Side-chain preferences of an antibody Fv against an acyl carrier protein

A lone tyrosine stood out among the acidic residues of the site studied here, on an acyl carrier protein from Bacteroidota. The binder was an antibody Fv. All structures and outcomes came from computation, not from an assay.

The target sequence was: MKEELLYKIAEILEEDEITIEDELNGFDEWDSLTGLSIIALVDSEYNKTLSNEQIKQFVTVGDLVAFILE

The starting design was: VH: EVQLVESGGGLVQPGGSLRLSCAASGFTGPSPKMNWVRQAPGKGLEWVSYIKLRSGKSYYADSVKGRFTISRDNAKNSLYLQMNSLRAEDTAVYYCARNEYVLVDLIVFSIIKYWGQGTLVTVSS VL: DIVMTQSPLSLPVTPGEPASISCRSSQSLLSSTGYNRLDWYLQKPGQSPQLLIYLASNRLSGVPDRFSGSGSGTDFTLKISRVEAEDVGVYYCMQSLELPTFGQGTRLEIK

Modelled complex:
Amino acid sequence: MKEELLYKIAEILEEDEITIEDELNGFDEWDSLTGLSIIALVDSEYNKTLSNEQIKQFVTVGDLVAFILE
Amino acid sequence: EVQLVESGGGLVQPGGSLRLSCAASGFTGPSPKMNWVRQAPGKGLEWVSYIKLRSGKSYYADSVKGRFTISRDNAKNSLYLQMNSLRAEDTAVYYCARNEYVLVDLIVFSIIKYWGQGTLVTVSS
Amino acid sequence: DIVMTQSPLSLPVTPGEPASISCRSSQSLLSSTGYNRLDWYLQKPGQSPQLLIYLASNRLSGVPDRFSGSGSGTDFTLKISRVEAEDVGVYYCMQSLELPTFGQGTRLEIK
Repeated sequence: MKEELLYKIAEILEEDEITIEDELNGFDEWDSLTGLSIIALVDSEYNKTLSNEQIKQFVTVGDLVAFILE
Repeated sequence: EVQLVESGGGLVQPGGSLRLSCAASGFTGPSPKMNWVRQAPGKGLEWVSYIKLRSGKSYYADSVKGRFTISRDNAKNSLYLQMNSLRAEDTAVYYCARNEYVLVDLIVFSIIKYWGQGTLVTVSS
Repeated sequence: DIVMTQSPLSLPVTPGEPASISCRSSQSLLSSTGYNRLDWYLQKPGQSPQLLIYLASNRLSGVPDRFSGSGSGTDFTLKISRVEAEDVGVYYCMQSLELPTFGQGTRLEIK
């Protein structure tokens, strides 16, 4: 669950090393396209709706993971 | 069963070109990137290039930059290496290698885990 | 580029005896998360490389527990507690803190 989600986030961001403490804006690949990929993941696999406005409010990978798994 | 199979190696003259392929099969999990690693006869391993599978961004060792181009076709699960302006020092077995994610203390890492059998490229007059 | 230096380059060992291989990097391999981006590979005669140890000390599933990795920063060691005939081959360390680079290899032989 948490592990699987972290792997999927890592794949979308294409990073060699990701922790829940990492700031999302610190990744070169954190942009509107990767944001849309996260929204699609959350809807299809976690049955939740995540808006563009909500995704912009997250600061860390941990914030994103906590929202998805709540 | 997971498998990586390289092909396209052979004998080529200096200044020539060759295109290597690597077919991946049996992989079900995500991977950030795939690599080419080479080994000259009687020598050690030398990383050549990798490509990020999602974005297509590519990176090269200085020894091949400007002469080699890595590419992939995600629909075919295939990796390619276009080698131009070949030199004698490019003679090597070329391995295809695939990264896998691992988790340690809630940190995701990417490591090179899977290797193909290699394909021999010989650059000689 | 990060230069990886192994010693010894050739290591003859009596079966059942321990073996130790050193790897040094030209700069620290410690990432911002506190992990060393250092992996160990074995290439058996006539075979492709295979991963043994990742992040300096983590044994890959299926690798015998006689293999262990240690070290931090710039100095790393691979140990085999009791060498077996199947352990012969060339051992490589590799850093992945930047674009990958390998050590020159340590050839382990049964004497």

Numbering ran sequentially along each chain, and residues not marked heavy or light are the target's. Initially, the third heavy loop lay against the helix bearing Y7, the second heavy loop met E14 and E29, and the first light loop met D16 and E17. Each trial was made on the baseline, the best design up to that point.

After heavy S55N/V102I, the first trial, the binder showed a loss in predicted affinity. Heavy N55 kept the serine's hydrogen bonds to E14 and added packing there, while heavy I102, like the valine, only grazed Y7. These contacts did not explain the loss, and the swaps were dropped.

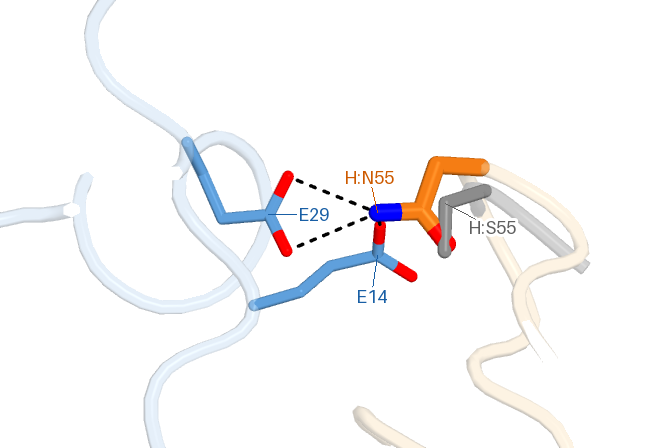
Heavy S55N is shown with the old side chain in gray, the new one in orange, and target E14 and E29 in blue. In every panel, a dashed line is a polar contact in that particular model; some don't hold up in repeat predictions, and the text doesn't count them.

It seemed that light L60A left predicted affinity where it was. Neither side chain at this position in the second light loop made lasting contact with the target, so the swap probably had little to disturb. The baseline stood.

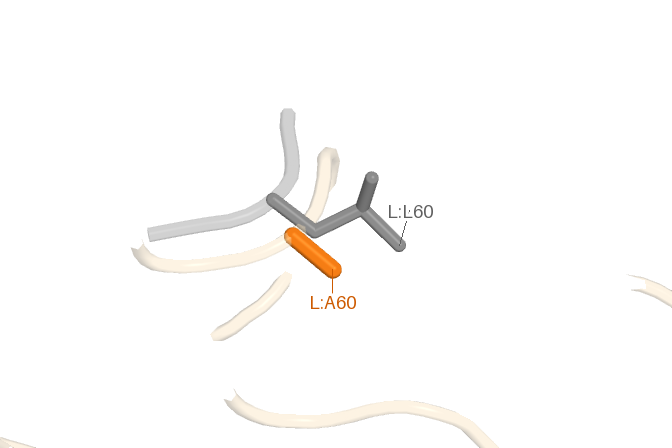
Light L60A is shown, with no target residue near enough to draw.

Scoring placed heavy R54P with light S31E below the baseline in predicted binding. Heavy R54 had rested against I12 and E14 and hydrogen-bonded to E14 and S37, whereas proline, which cannot donate a hydrogen bond, kept only the E14 packing. Light E31 replaced a hydrogen bond to E17 with a nearby like charge, and light T33 also lost its bond to E17. Either swap could have been responsible, and neither was kept.

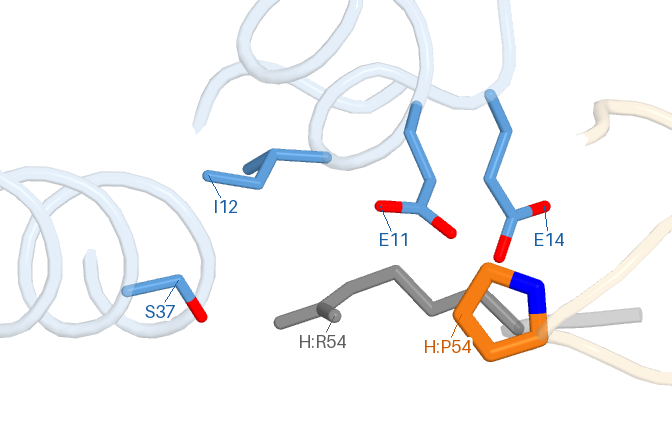
Heavy R54P is shown with target E11, I12, E14 and S37.

The binder was next changed by heavy P32S, and what followed was an enhancement of modelled binding. In the first heavy loop, the proline had only brushed E14, and the serine only brushed D16. Direct contacts thus offered no explanation, although release of the proline's backbone constraint may have contributed. This design became the baseline.

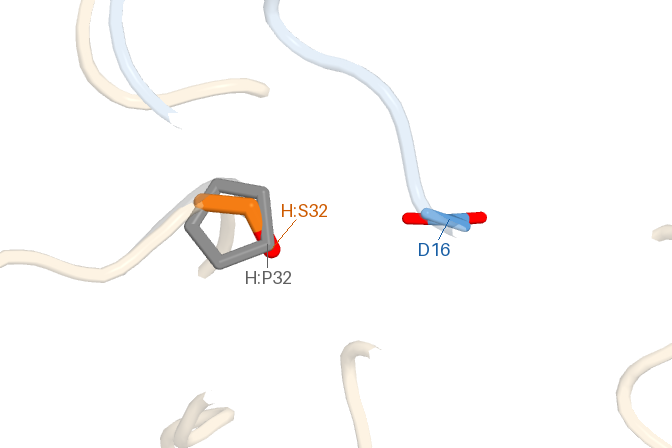
Heavy P32S is shown beside target D16.

After heavy L103G, the binder gained predicted affinity. The leucine's packing against E3 and Y7 disappeared, but the backbone hydrogen bond to Y7 survived. Elsewhere, heavy S31 and heavy L53 gained backbone bonds to E11 and E14, respectively, and heavy S32 settled against E14, although heavy Y101 lost its bond to E11. Removing the leucine may have let neighbouring loops seat better. The swap was carried forward.

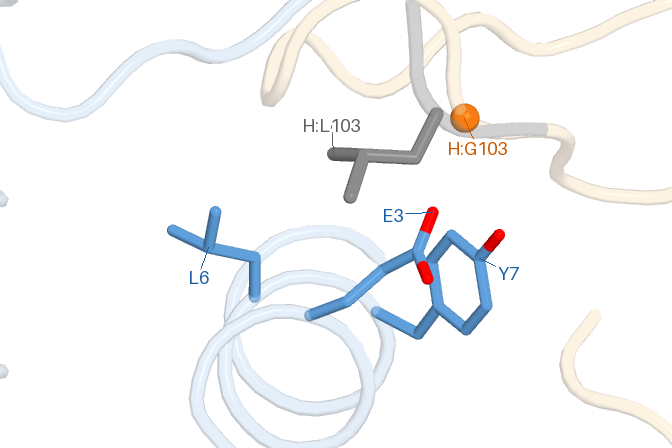
Heavy L103G is shown with target E3, L6 and Y7.

Heavy S31N/S110R appeared to leave computed affinity far lower. Heavy N31 retained the backbone bond to E11. Heavy R110 kept the serine's contacts with D16, adding a salt bridge to it and bonds to the E14 and E15 backbone. However, heavy P30 lost its packing on Y7, and heavy S32 and heavy L53 lost contacts with E14. The long arginine may have displaced those loops despite its suitable charge, but this trial did not isolate it. Both swaps were discarded.

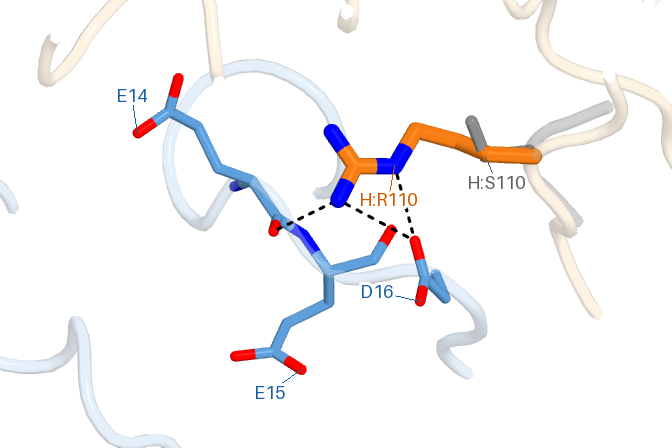
Heavy S110R is shown with target E14, E15 and D16.

The prediction placed heavy Y101K with light T33N far below the baseline. The tyrosine had lain against A10 and E11 and bonded to the backbone of A10 and E15. Lysine still packed there but lost the A10 bond, and the first heavy loop gave up contacts with Y7 and E11. Light N33 preserved the bond to E17, which made the lysine the likelier cause. New contacts elsewhere with E29 and T19 evidently did not compensate, and the baseline stood.

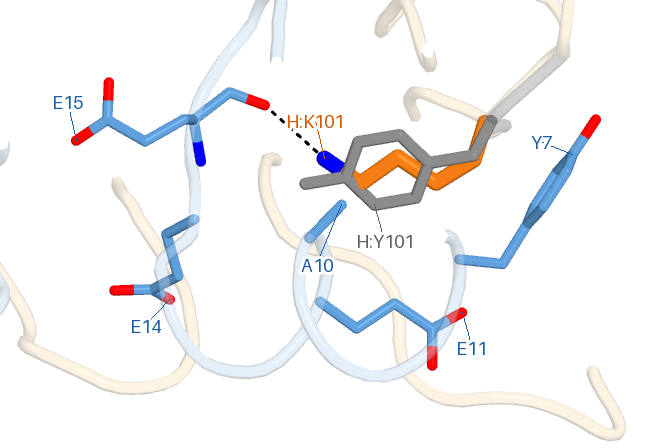
Heavy Y101K is shown with target Y7, A10, E11, E14 and E15.

The next swap was heavy S32G, and the result was impaired binding in the model. Serine had packed against E14, which glycine scarcely reached, and the bonds from heavy Y101 to E15 and from light R37 to the D16 backbone were lost. A small side chain perhaps supported this loop better than either rigid proline or flexible glycine. Serine stayed.

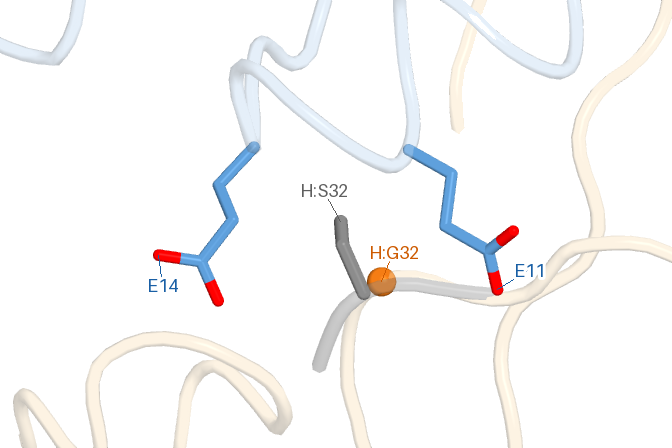
Heavy S32G is shown with target E11 and E14.

After heavy Y101W, the binder showed a large loss in predicted affinity. Tryptophan spread over Y7, A10, E11 and E15 but made neither of the tyrosine's hydrogen bonds, and the first heavy loop again lost contacts. Together with the lysine trial, this suggested that the site needed a ring of tyrosine's size with a hydroxyl placed to meet the target backbone. Tyrosine was retained.

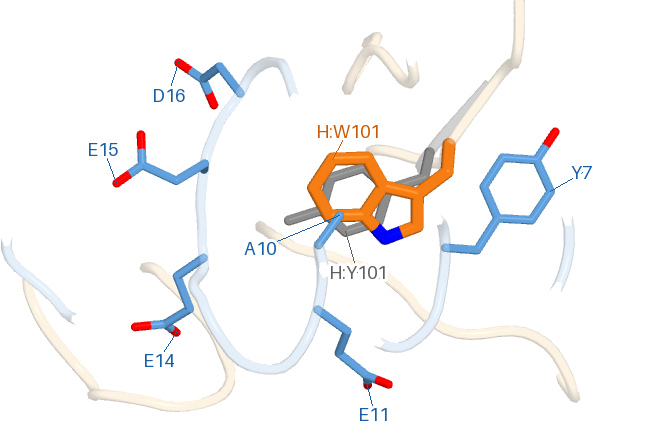
Heavy Y101W is shown with target Y7, A10, E11, E14, E15 and D16.

Heavy S110A seemed to leave expected affinity about unchanged. Alanine preserved both the packing against D16 and the backbone-to-backbone bond with it, implying that the serine hydroxyl contributed little. The swap was not adopted.

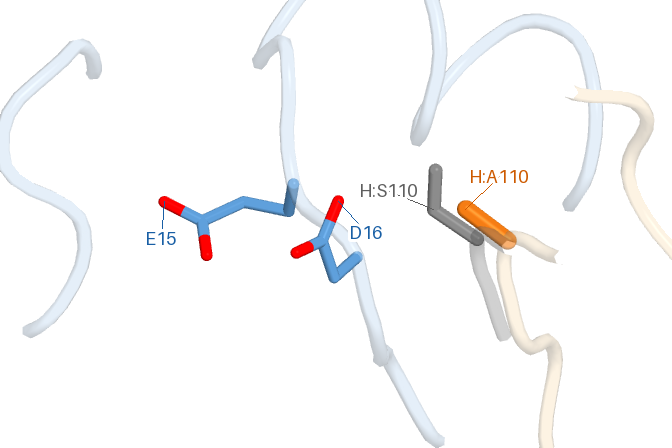
Heavy S110A is shown with target E15 and D16.

Scoring put heavy P30Y/S110N above the baseline in predicted binding. Where proline had touched Y7 and E11, heavy Y30 also reached E4 and K8 along the same helix face and hydrogen-bonded to E4. Heavy N110 kept the backbone pairing with D16 and added a hydrogen bond to it. Both side chains offered neutral donors to acidic residues, though their contributions could not be separated. The pair entered the baseline.

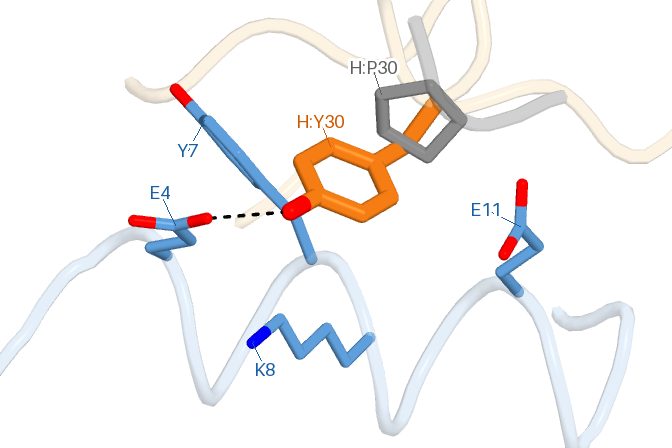
Heavy P30Y is shown with target E4, Y7, K8 and E11.

The binder was then altered by heavy Y30W with light T33Y, and modelled binding weakened. Tryptophan covered the same helix residues but lacked the bond to E4, while light Y33 left E17 to lie against T19 and D22, bonding to the latter. Losing either the E4 bond or the E17 packing may have mattered. Neither swap was retained.

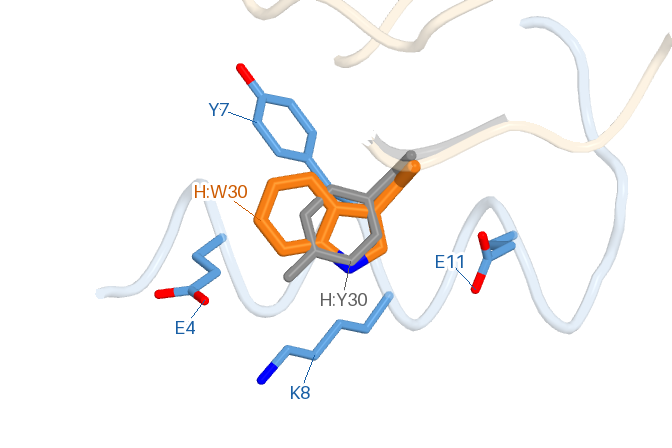
Heavy Y30W is shown with target E4, Y7, K8 and E11.

After heavy F109E, predicted affinity fell relative to the baseline. Glutamate lay against E17 as phenylalanine had, but brought a negative charge, and light R37 lost its salt bridge to E17 and its bond to the D16 backbone. Repulsion and the disruption of those contacts were plausible causes. The swap was rejected.

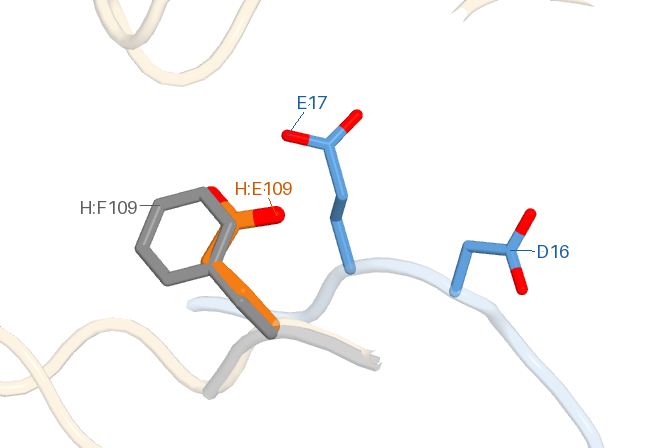
Heavy F109E is shown with target D16 and E17.

Heavy G103V appeared to leave computed affinity much as it was. Valine restored packing against E3 and Y7 but gave up the backbone bond to Y7, perhaps an even exchange. The earlier gain therefore seemed to reflect removal of leucine more than a need for glycine, which nonetheless stayed.

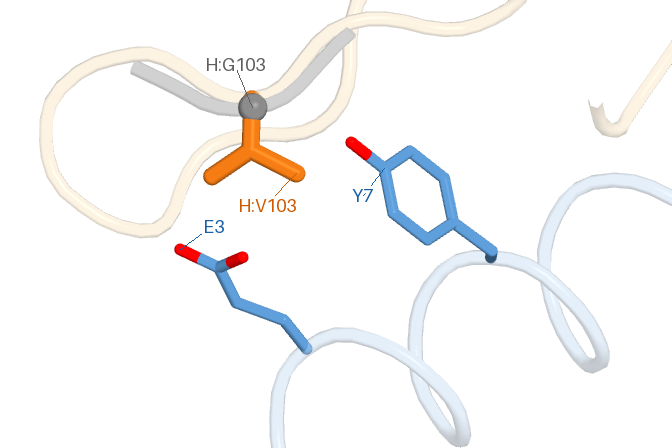
Heavy G103V is shown with target E3 and Y7.

The prediction placed light S32N level with the baseline. Serine had only skimmed E17, and asparagine made no persistent target contact, as might be expected at the rim of an interface. The baseline was unchanged.

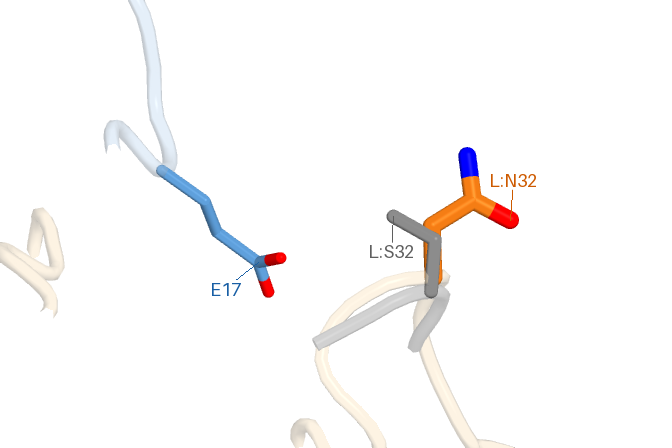
Light S32N is shown beside target E17.

The binder was changed by heavy S55A, with no net effect on predicted binding. Alanine lost the side-chain hydrogen bond to E14 but kept the backbone one, suggesting that the hydroxyl was dispensable. The swap was not carried forward.

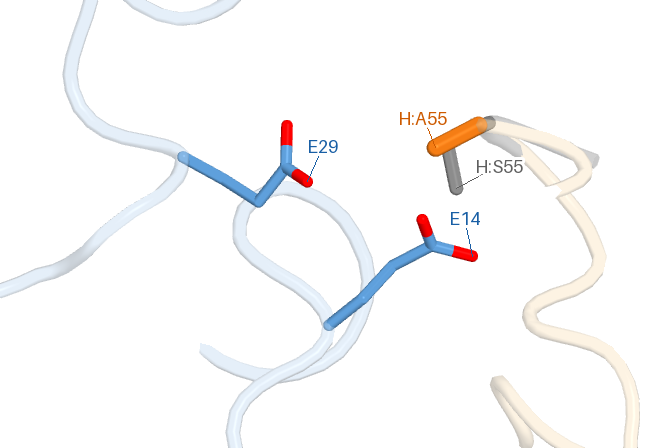
Heavy S55A is shown with target E14 and E29.

The best design overall carried heavy P30Y/P32S/L103G/S110N and an unchanged light chain. It was predicted to bind far better than the starting design, with a confidently modelled interface.

Its sequence was: VH: EVQLVESGGGLVQPGGSLRLSCAASGFTGYSSKMNWVRQAPGKGLEWVSYIKLRSGKSYYADSVKGRFTISRDNAKNSLYLQMNSLRAEDTAVYYCARNEYVGVDLIVFNIIKYWGQGTLVTVSS VL: DIVMTQSPLSLPVTPGEPASISCRSSQSLLSSTGYNRLDWYLQKPGQSPQLLIYLASNRLSGVPDRFSGSGSGTDFTLKISRVEAEDVGVYYCMQSLELPTFGQGTRLEIK

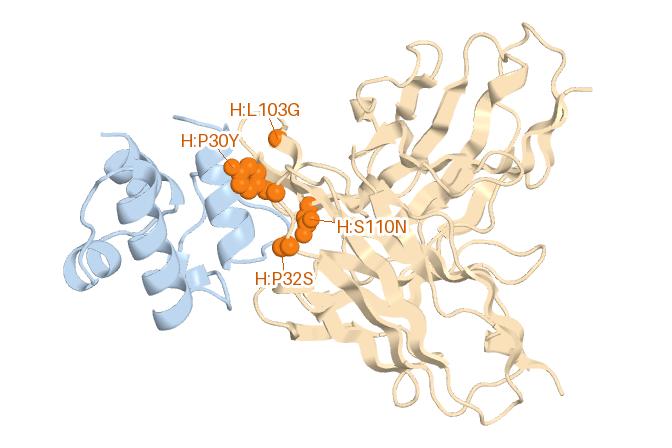
The final complex is shown with the target in pale blue, the binder in pale orange, and side chains that differ from the start as orange spheres.

Along the target helix, the predictions favored tyrosines that both packed and hydrogen-bonded, most clearly at heavy 101 and, from paired swaps only, at heavy 30. They preferred serine at heavy 32, and glycine or valine over leucine at heavy 103. Against D16, heavy 110 accepted small neutral residues, with asparagine in the best design. Heavy K33, heavy K57 and light R37 supplied salt bridges to D16, E29 and E17, respectively, while heavy R54 met E14 and S37, heavy V108 paired with the I18 backbone, and heavy F109 covered E17.

The predictions disfavored acidic side chains near E17 and replacement of heavy Y101. Designs with proline at heavy 54 or arginine at heavy 110 also fared worse, although each carried another swap. Even on this acidic surface, well-placed hydrogen bonds and compatible side-chain size appeared to serve predicted binding better than added bulk or positive charge alone.